Nanobody variants against a DUF2922 family protein

The starting design is a nanobody (VHH) modelled against a DUF2922 family protein from Bacillota, with its three binding loops (CDRs) spread across a helix, a strand and nearby loops.

Target sequence: MKVLELKFDTEIGKIVTISISDPKPNLTPDQIKTAMTAIIDSDVFHKEGYKFTAINQARIVARDVTEFDLMS

Starting design: QVQLVETGGGLVQPGGSLRLSCTASGFTFIVYTTNWVRQAPGKGLEWLSGIFGLLDTTYYADSVKGRFTISRDNAKNTLYLQMNSLQPDDTAVYFCAKHRDFPLISRGSLDDLGYWGQGTQVTVSS

Residues are numbered sequentially along each chain, without an antibody numbering scheme. CDR1 rests on target Val44. CDR2 spans target Ile20 on the strand and Ala35, Ala38 and Ile39 on the helix, while CDR3 lies against the strand and reaches target Phe45. All structures and effects on binding here are computed rather than measured, reflecting how a predictive model judges each interface. Edits always refer to the binder.

Design 1. Q: In CDR2, Leu55 rests against target Leu27 and Ala35. What does p.Leu55Val do?
A: Predicted affinity falls, and the starting design stays. The variant has no reliable pose. Valine, shorter and branched nearer the backbone, probably fits this nonpolar patch less well.

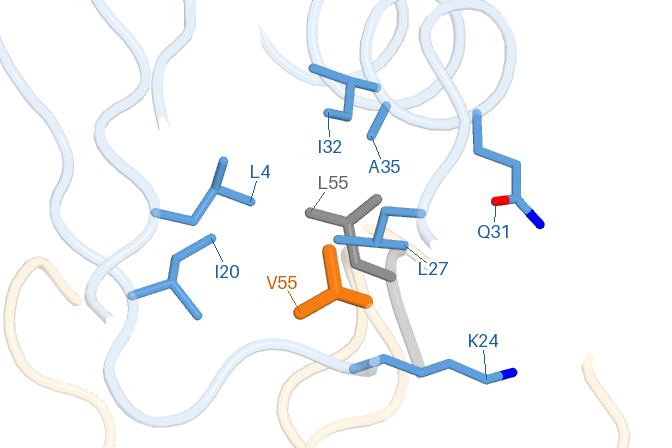
Close-up of p.Leu55Val with target Leu27, Gln31 and Ala35, showing the old side chain in gray, the new one in orange and target residues in blue. Each close-up shows one of several predicted models, with close polar atoms joined by dashes; the text counts only contacts that most of the models share.

Design 2. Q: Arg107 in CDR3 only grazes target Ser21. How does p.Arg107Gly fare?
A: It ranks about level with the start and is not kept. Gly107 has no consistent partner. Binder Leu104 and Ile105 pick up target Ser19 and Ile18, respectively, while binder Thr57 leaves target Ile20. The arginine appears dispensable.

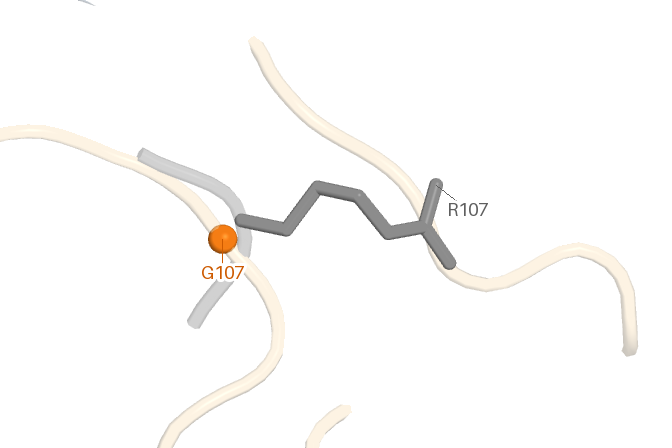
Close-up of p.Arg107Gly, with no target residue near enough to draw.

Design 3. Q: Val31 in CDR1 touches target Val44. What follows from p.Val31Leu?
A: Predicted affinity is essentially unchanged, so valine stays. Leu31 meets target Ala38 and Ser42 instead, binder Leu54 loses that alanine, and CDR3 adds contacts with target Ser19. There seems to be room for a larger nonpolar group, but no net benefit.

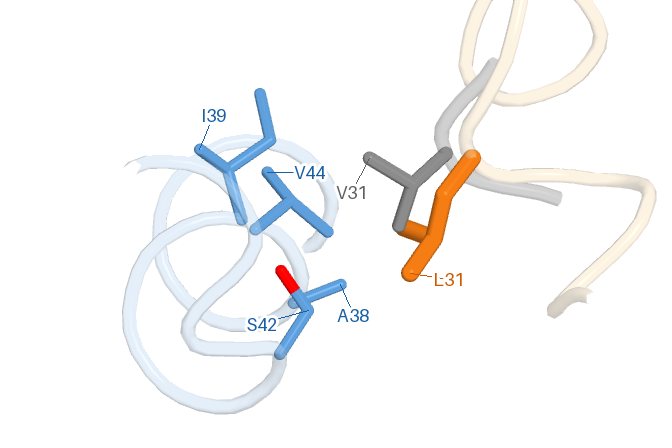
The p.Val31Leu edit with target Ala38, Ser42 and Val44.

Design 4. Q: What happens when p.Arg107Glu reverses the charge of the CDR3 residue that brushes target Ser21?
A: The design scores about the same as the start and is set aside. Glu107 also just skims that serine, suggesting that charge matters little at this fringe.

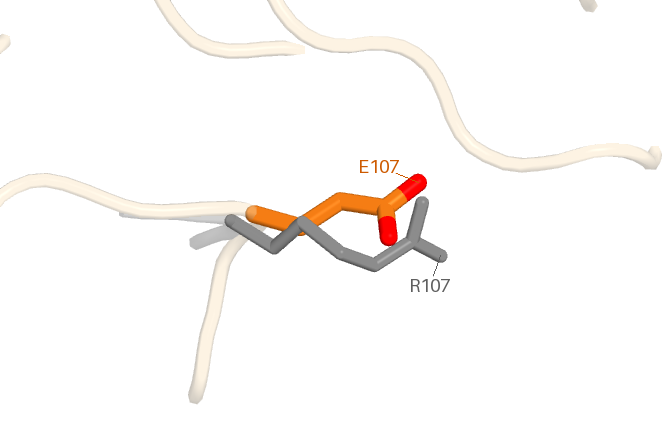
Close-up of p.Arg107Glu, with no target residue within drawing range.

Design 5. Q: Phe102 in CDR3 lies against target Ile18 and Phe45. What is the effect of p.Phe102Asp?
A: The modelled interface deteriorates, and phenylalanine is retained. No dependable placement emerges. A small charged group is probably a poor cover for these hydrophobic residues.

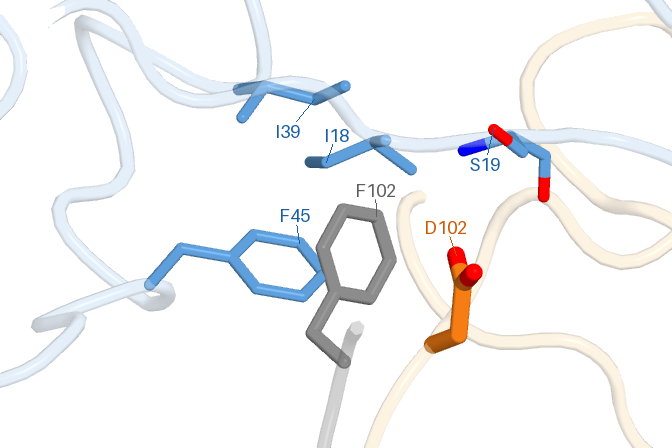
The p.Phe102Asp edit with target Ile18, Ile39 and Phe45.

Design 6. Q: Tyr59 in CDR2 leans on target Ser21 and hydrogen-bonds to its backbone. How does p.Tyr59Asp compare?
A: It scores below the start and is dropped. Its pose is uncertain, but aspartate probably lacks the reach and hydrogen-bond donor that tyrosine offers the strand.

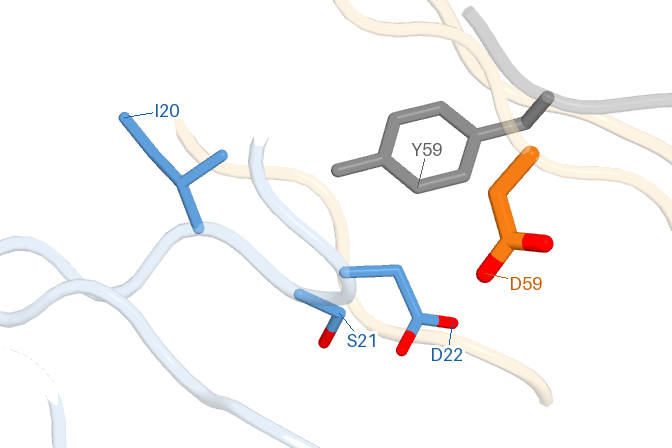
The p.Tyr59Asp edit with target Ile20, Ser21 and Asp22.

Design 7. Q: Ile105 in CDR3 touches target Ile20 and shares a backbone hydrogen bond with target Ser21. What does p.Ile105Leu do?
A: Predicted affinity holds roughly steady, and isoleucine stays. Leu105 contacts target Ser19, while binder Ser106 now hydrogen-bonds to target Ser21. The loop may compensate by rearranging its contacts.

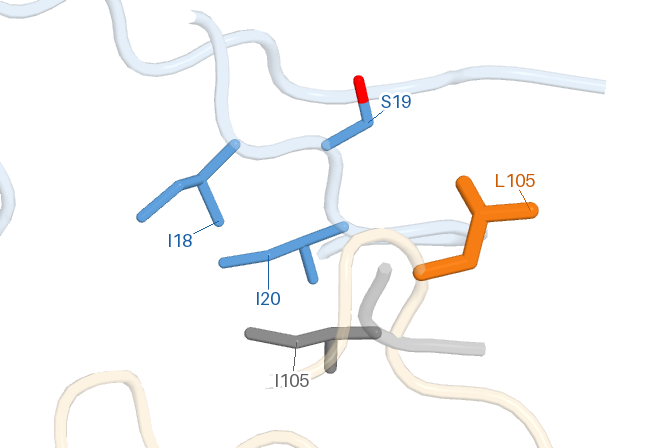
The p.Ile105Leu edit with target Ile18, Ser19 and Ile20.

Design 8. Q: What if p.Val31Lys replaces the CDR1 valine resting on target Val44?
A: The design ranks worse than the start and is discarded. It cannot be placed with confidence. Since leucine is tolerated here, lysine's charge is a likelier cause than added size alone.

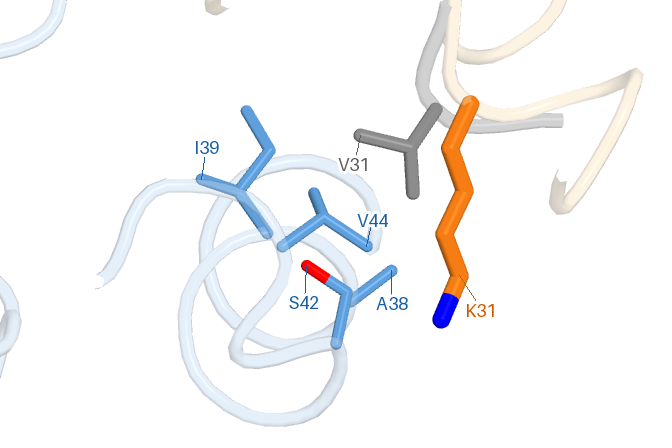
The p.Val31Lys edit with target Ala38, Ser42 and Val44.

Design 9. Q: Phe52 in CDR2 sits on target Ile20. What comes of p.Phe52Trp?
A: Predicted affinity rises, making this the best design so far, and the edit carries forward. Trp52 touches both Ile20 and Ile39 of the target, so its larger ring may help by bridging strand and helix. Binder Leu55 gains target Gln31, while binder Leu54 and Thr57 lose target Ala38 and Ile20, respectively.

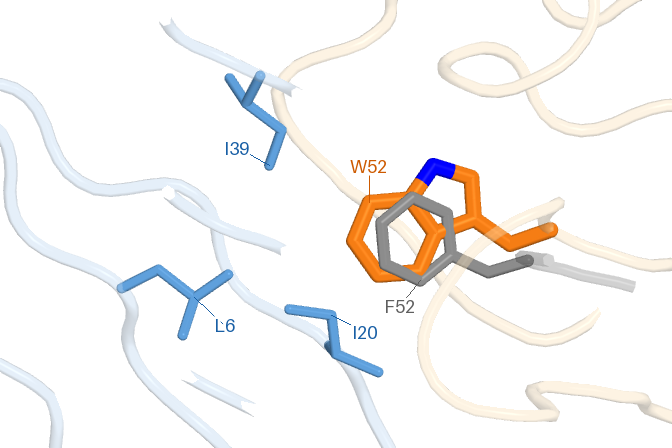
The p.Phe52Trp edit with target Leu6, Ile20 and Ile39.

Design 10. Q: Pro103 in CDR3 now shares a backbone hydrogen bond with target Ser19. How does p.Pro103Leu fare?
A: It scores far above design 9 and becomes the best design so far. Leu103 keeps the same bond, so that contact does not explain the gain. Leucine may let the backbone settle more easily along the strand, or supply useful nonpolar surface.

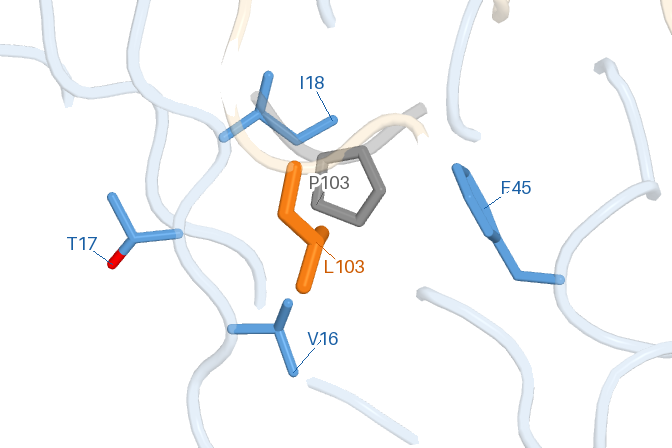
The p.Pro103Leu edit with target Val16, Thr17, Ile18 and Phe45.

Design 11. Q: Binder Leu55 nestles among target Leu27, Gln31 and Ala35. What does p.Leu55Ile change?
A: Predicted affinity is far lower than for design 10, so leucine stays. No trustworthy pose is found. Isoleucine matches leucine in size but branches near the backbone, like valine, which suggests that shape matters here.

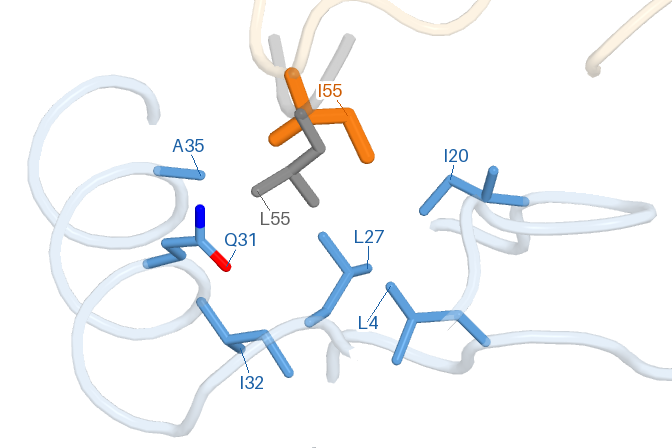
The p.Leu55Ile variant laid onto the earlier design's pose, with target Leu27, Gln31 and Ala35.

Design 12. Q: Binder Trp52 spans target Ile20 and Ile39. What follows from p.Trp52Met?
A: The modelled interface deteriorates sharply, and tryptophan is retained. The binder's position becomes uncertain. Methionine is hydrophobic, but its slim, flexible chain probably cannot replace a broad aromatic face.

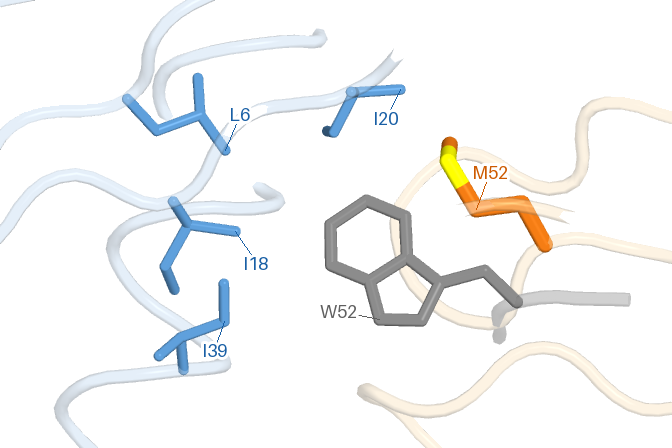
The p.Trp52Met edit with target Leu6, Ile18, Ile20 and Ile39.

Design 13. Q: Binder Tyr59 hydrogen-bonds to the backbone of target Ser21. How does p.Tyr59Asn compare?
A: It ranks far worse than design 10 and is dropped. Asn59 finds no lasting target contact. With both asparagine and aspartate disfavored, loss of the ring and its reach is a likelier explanation than charge.

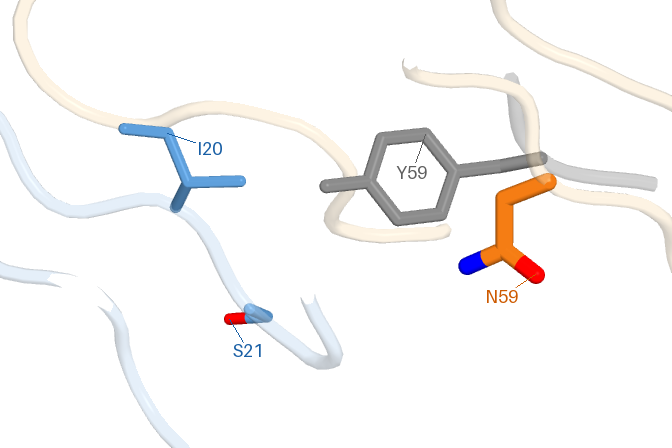
The p.Tyr59Asn edit with target Ile20 and Ser21.

Design 14. Q: Binder Ile105 now pairs its backbone with target Ser19 and Ser21 and rests on target Ile20. What does p.Ile105Asp do?
A: Predicted affinity falls steeply, leaving design 10 ahead. The variant has no convincing pose. Placing a charge against the target's isoleucine probably costs hydration and may unsettle the backbone pairing.

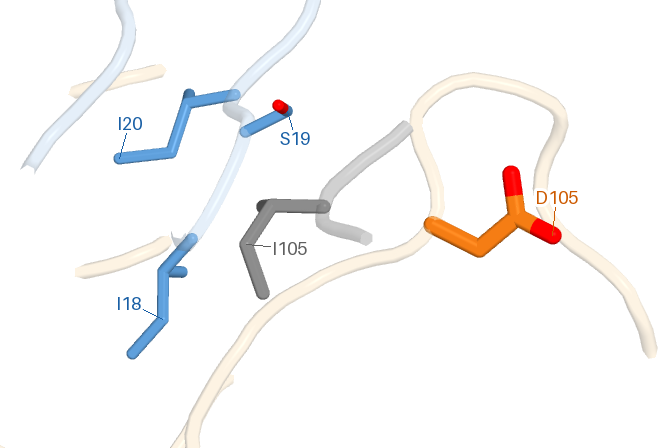
The p.Ile105Asp edit with target Ile18, Ser19 and Ile20.

Design 15. Q: What if p.Ile105Tyr replaces that same isoleucine, which lies along target Ser19 to Ser21?
A: The design scores far below the best design so far and is not kept. Tyr105 merely brushes target Ser21, without the backbone bonds, and binder Asp56 loses target Lys24, although some contacts form elsewhere. The ring is probably too bulky for close strand pairing.

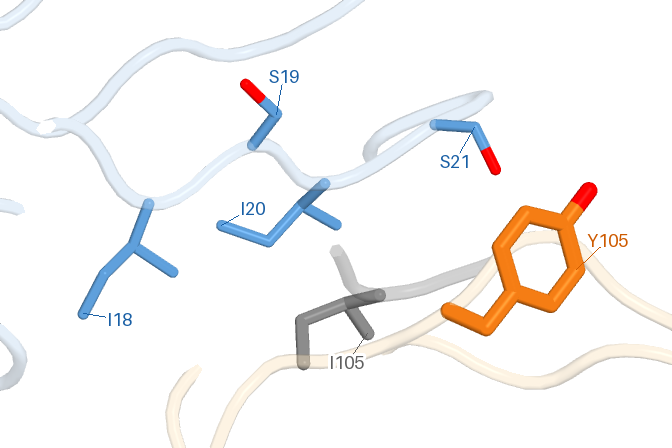
The p.Ile105Tyr edit with target Ile18 through Ser21.

Design 16. Q: Leu54 in CDR2 meets Ala35 and Ile39 on the target helix. What is the effect of p.Leu54Tyr?
A: The modelled interface improves over design 10, and the edit is kept. Tyr54 contacts target Ile39, which binder Trp52 gives up, and binder Leu55 leaves target Gln31. In CDR1, Thr28 hydrogen-bonds to target Glu48, Tyr32 leans on that glutamate, and Ile30 reaches target Val44. The benefit may be indirect, through better seating of CDR1.

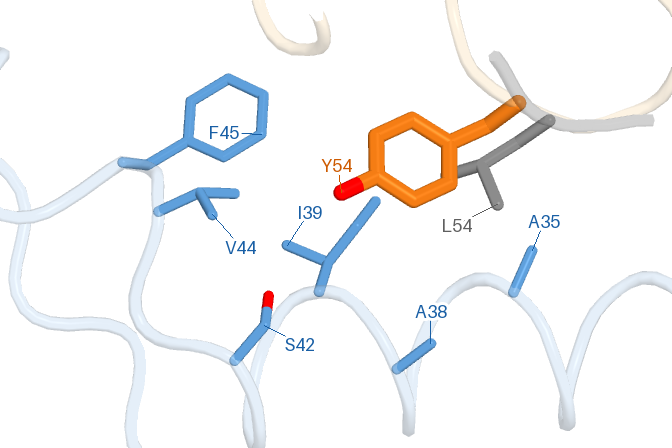
The p.Leu54Tyr edit with target Ala35, Ile39, Val44 and Phe45.

Design 17. Q: Binder Phe102 now contacts target Phe45, Glu48 and Tyr50. How does p.Phe102Ile fare?
A: It ranks about level with design 16, and phenylalanine stays. Ile102 keeps the same partners. Together with the aspartate result, this suggests that the position needs hydrophobic bulk but not necessarily a ring.

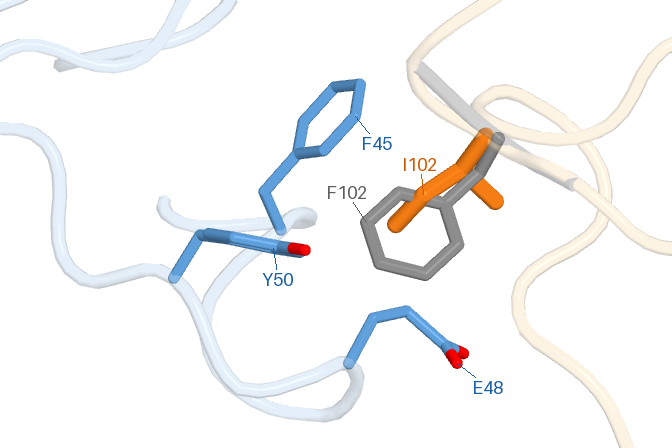
The p.Phe102Ile edit with target Phe45, Glu48 and Tyr50.

The overall best is design 16, p.Phe52Trp + p.Leu54Tyr + p.Pro103Leu. It ranks far better than the start and has a confidently predicted interface.

Final sequence: QVQLVETGGGLVQPGGSLRLSCTASGFTFIVYTTNWVRQAPGKGLEWLSGIWGYLDTTYYADSVKGRFTISRDNAKNTLYLQMNSLQPDDTAVYFCAKHRDFLLISRGSLDDLGYWGQGTQVTVSS

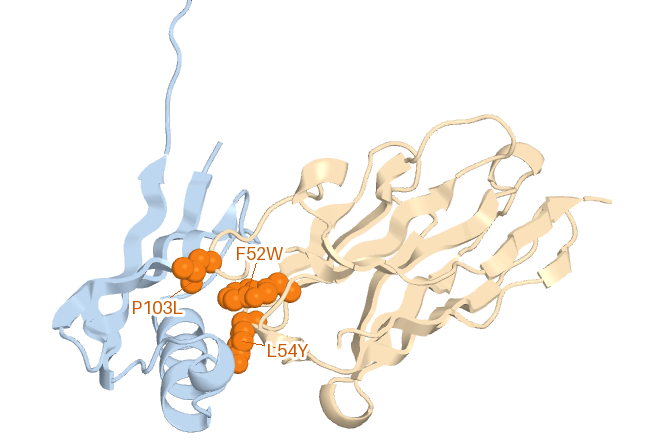
The whole final complex, with the target pale blue, the binder pale orange and side chains that differ from the start as orange spheres.

Against this target, the predictions favor a binder that covers the hydrophobic surface between strand and helix with CDR2. They prefer a large aromatic, Trp52, over target Ile18 and Ile20, Tyr54 against target Ile39, and Leu55 against target Leu27 and Ala35. Binder Tyr59 supplies a long hydrogen-bonding side chain that reaches the backbone of target Ser21.

In CDR3, they favor aliphatic residues at 103 and 105, whose backbones pair with the target strand. In the final model, binder Leu103 also touches target Val16 and Tyr50, and binder Ile105 covers target Ile20. Binder position 102 accepts phenylalanine or isoleucine, position 31 accepts valine or leucine, and position 107 tolerates both replacements tried. Binder Asp56 forms a salt bridge with target Lys24, and binder Thr28 and Tyr32 hydrogen-bond to target Glu48, though no edit tests these directly.

The binder changes the predictions disfavor are charge at the nonpolar contacts (lysine at 31, aspartate at 102 or 105), branching near the backbone at 55, methionine at 52, short polar side chains at 59, and a bulky tyrosine at 105.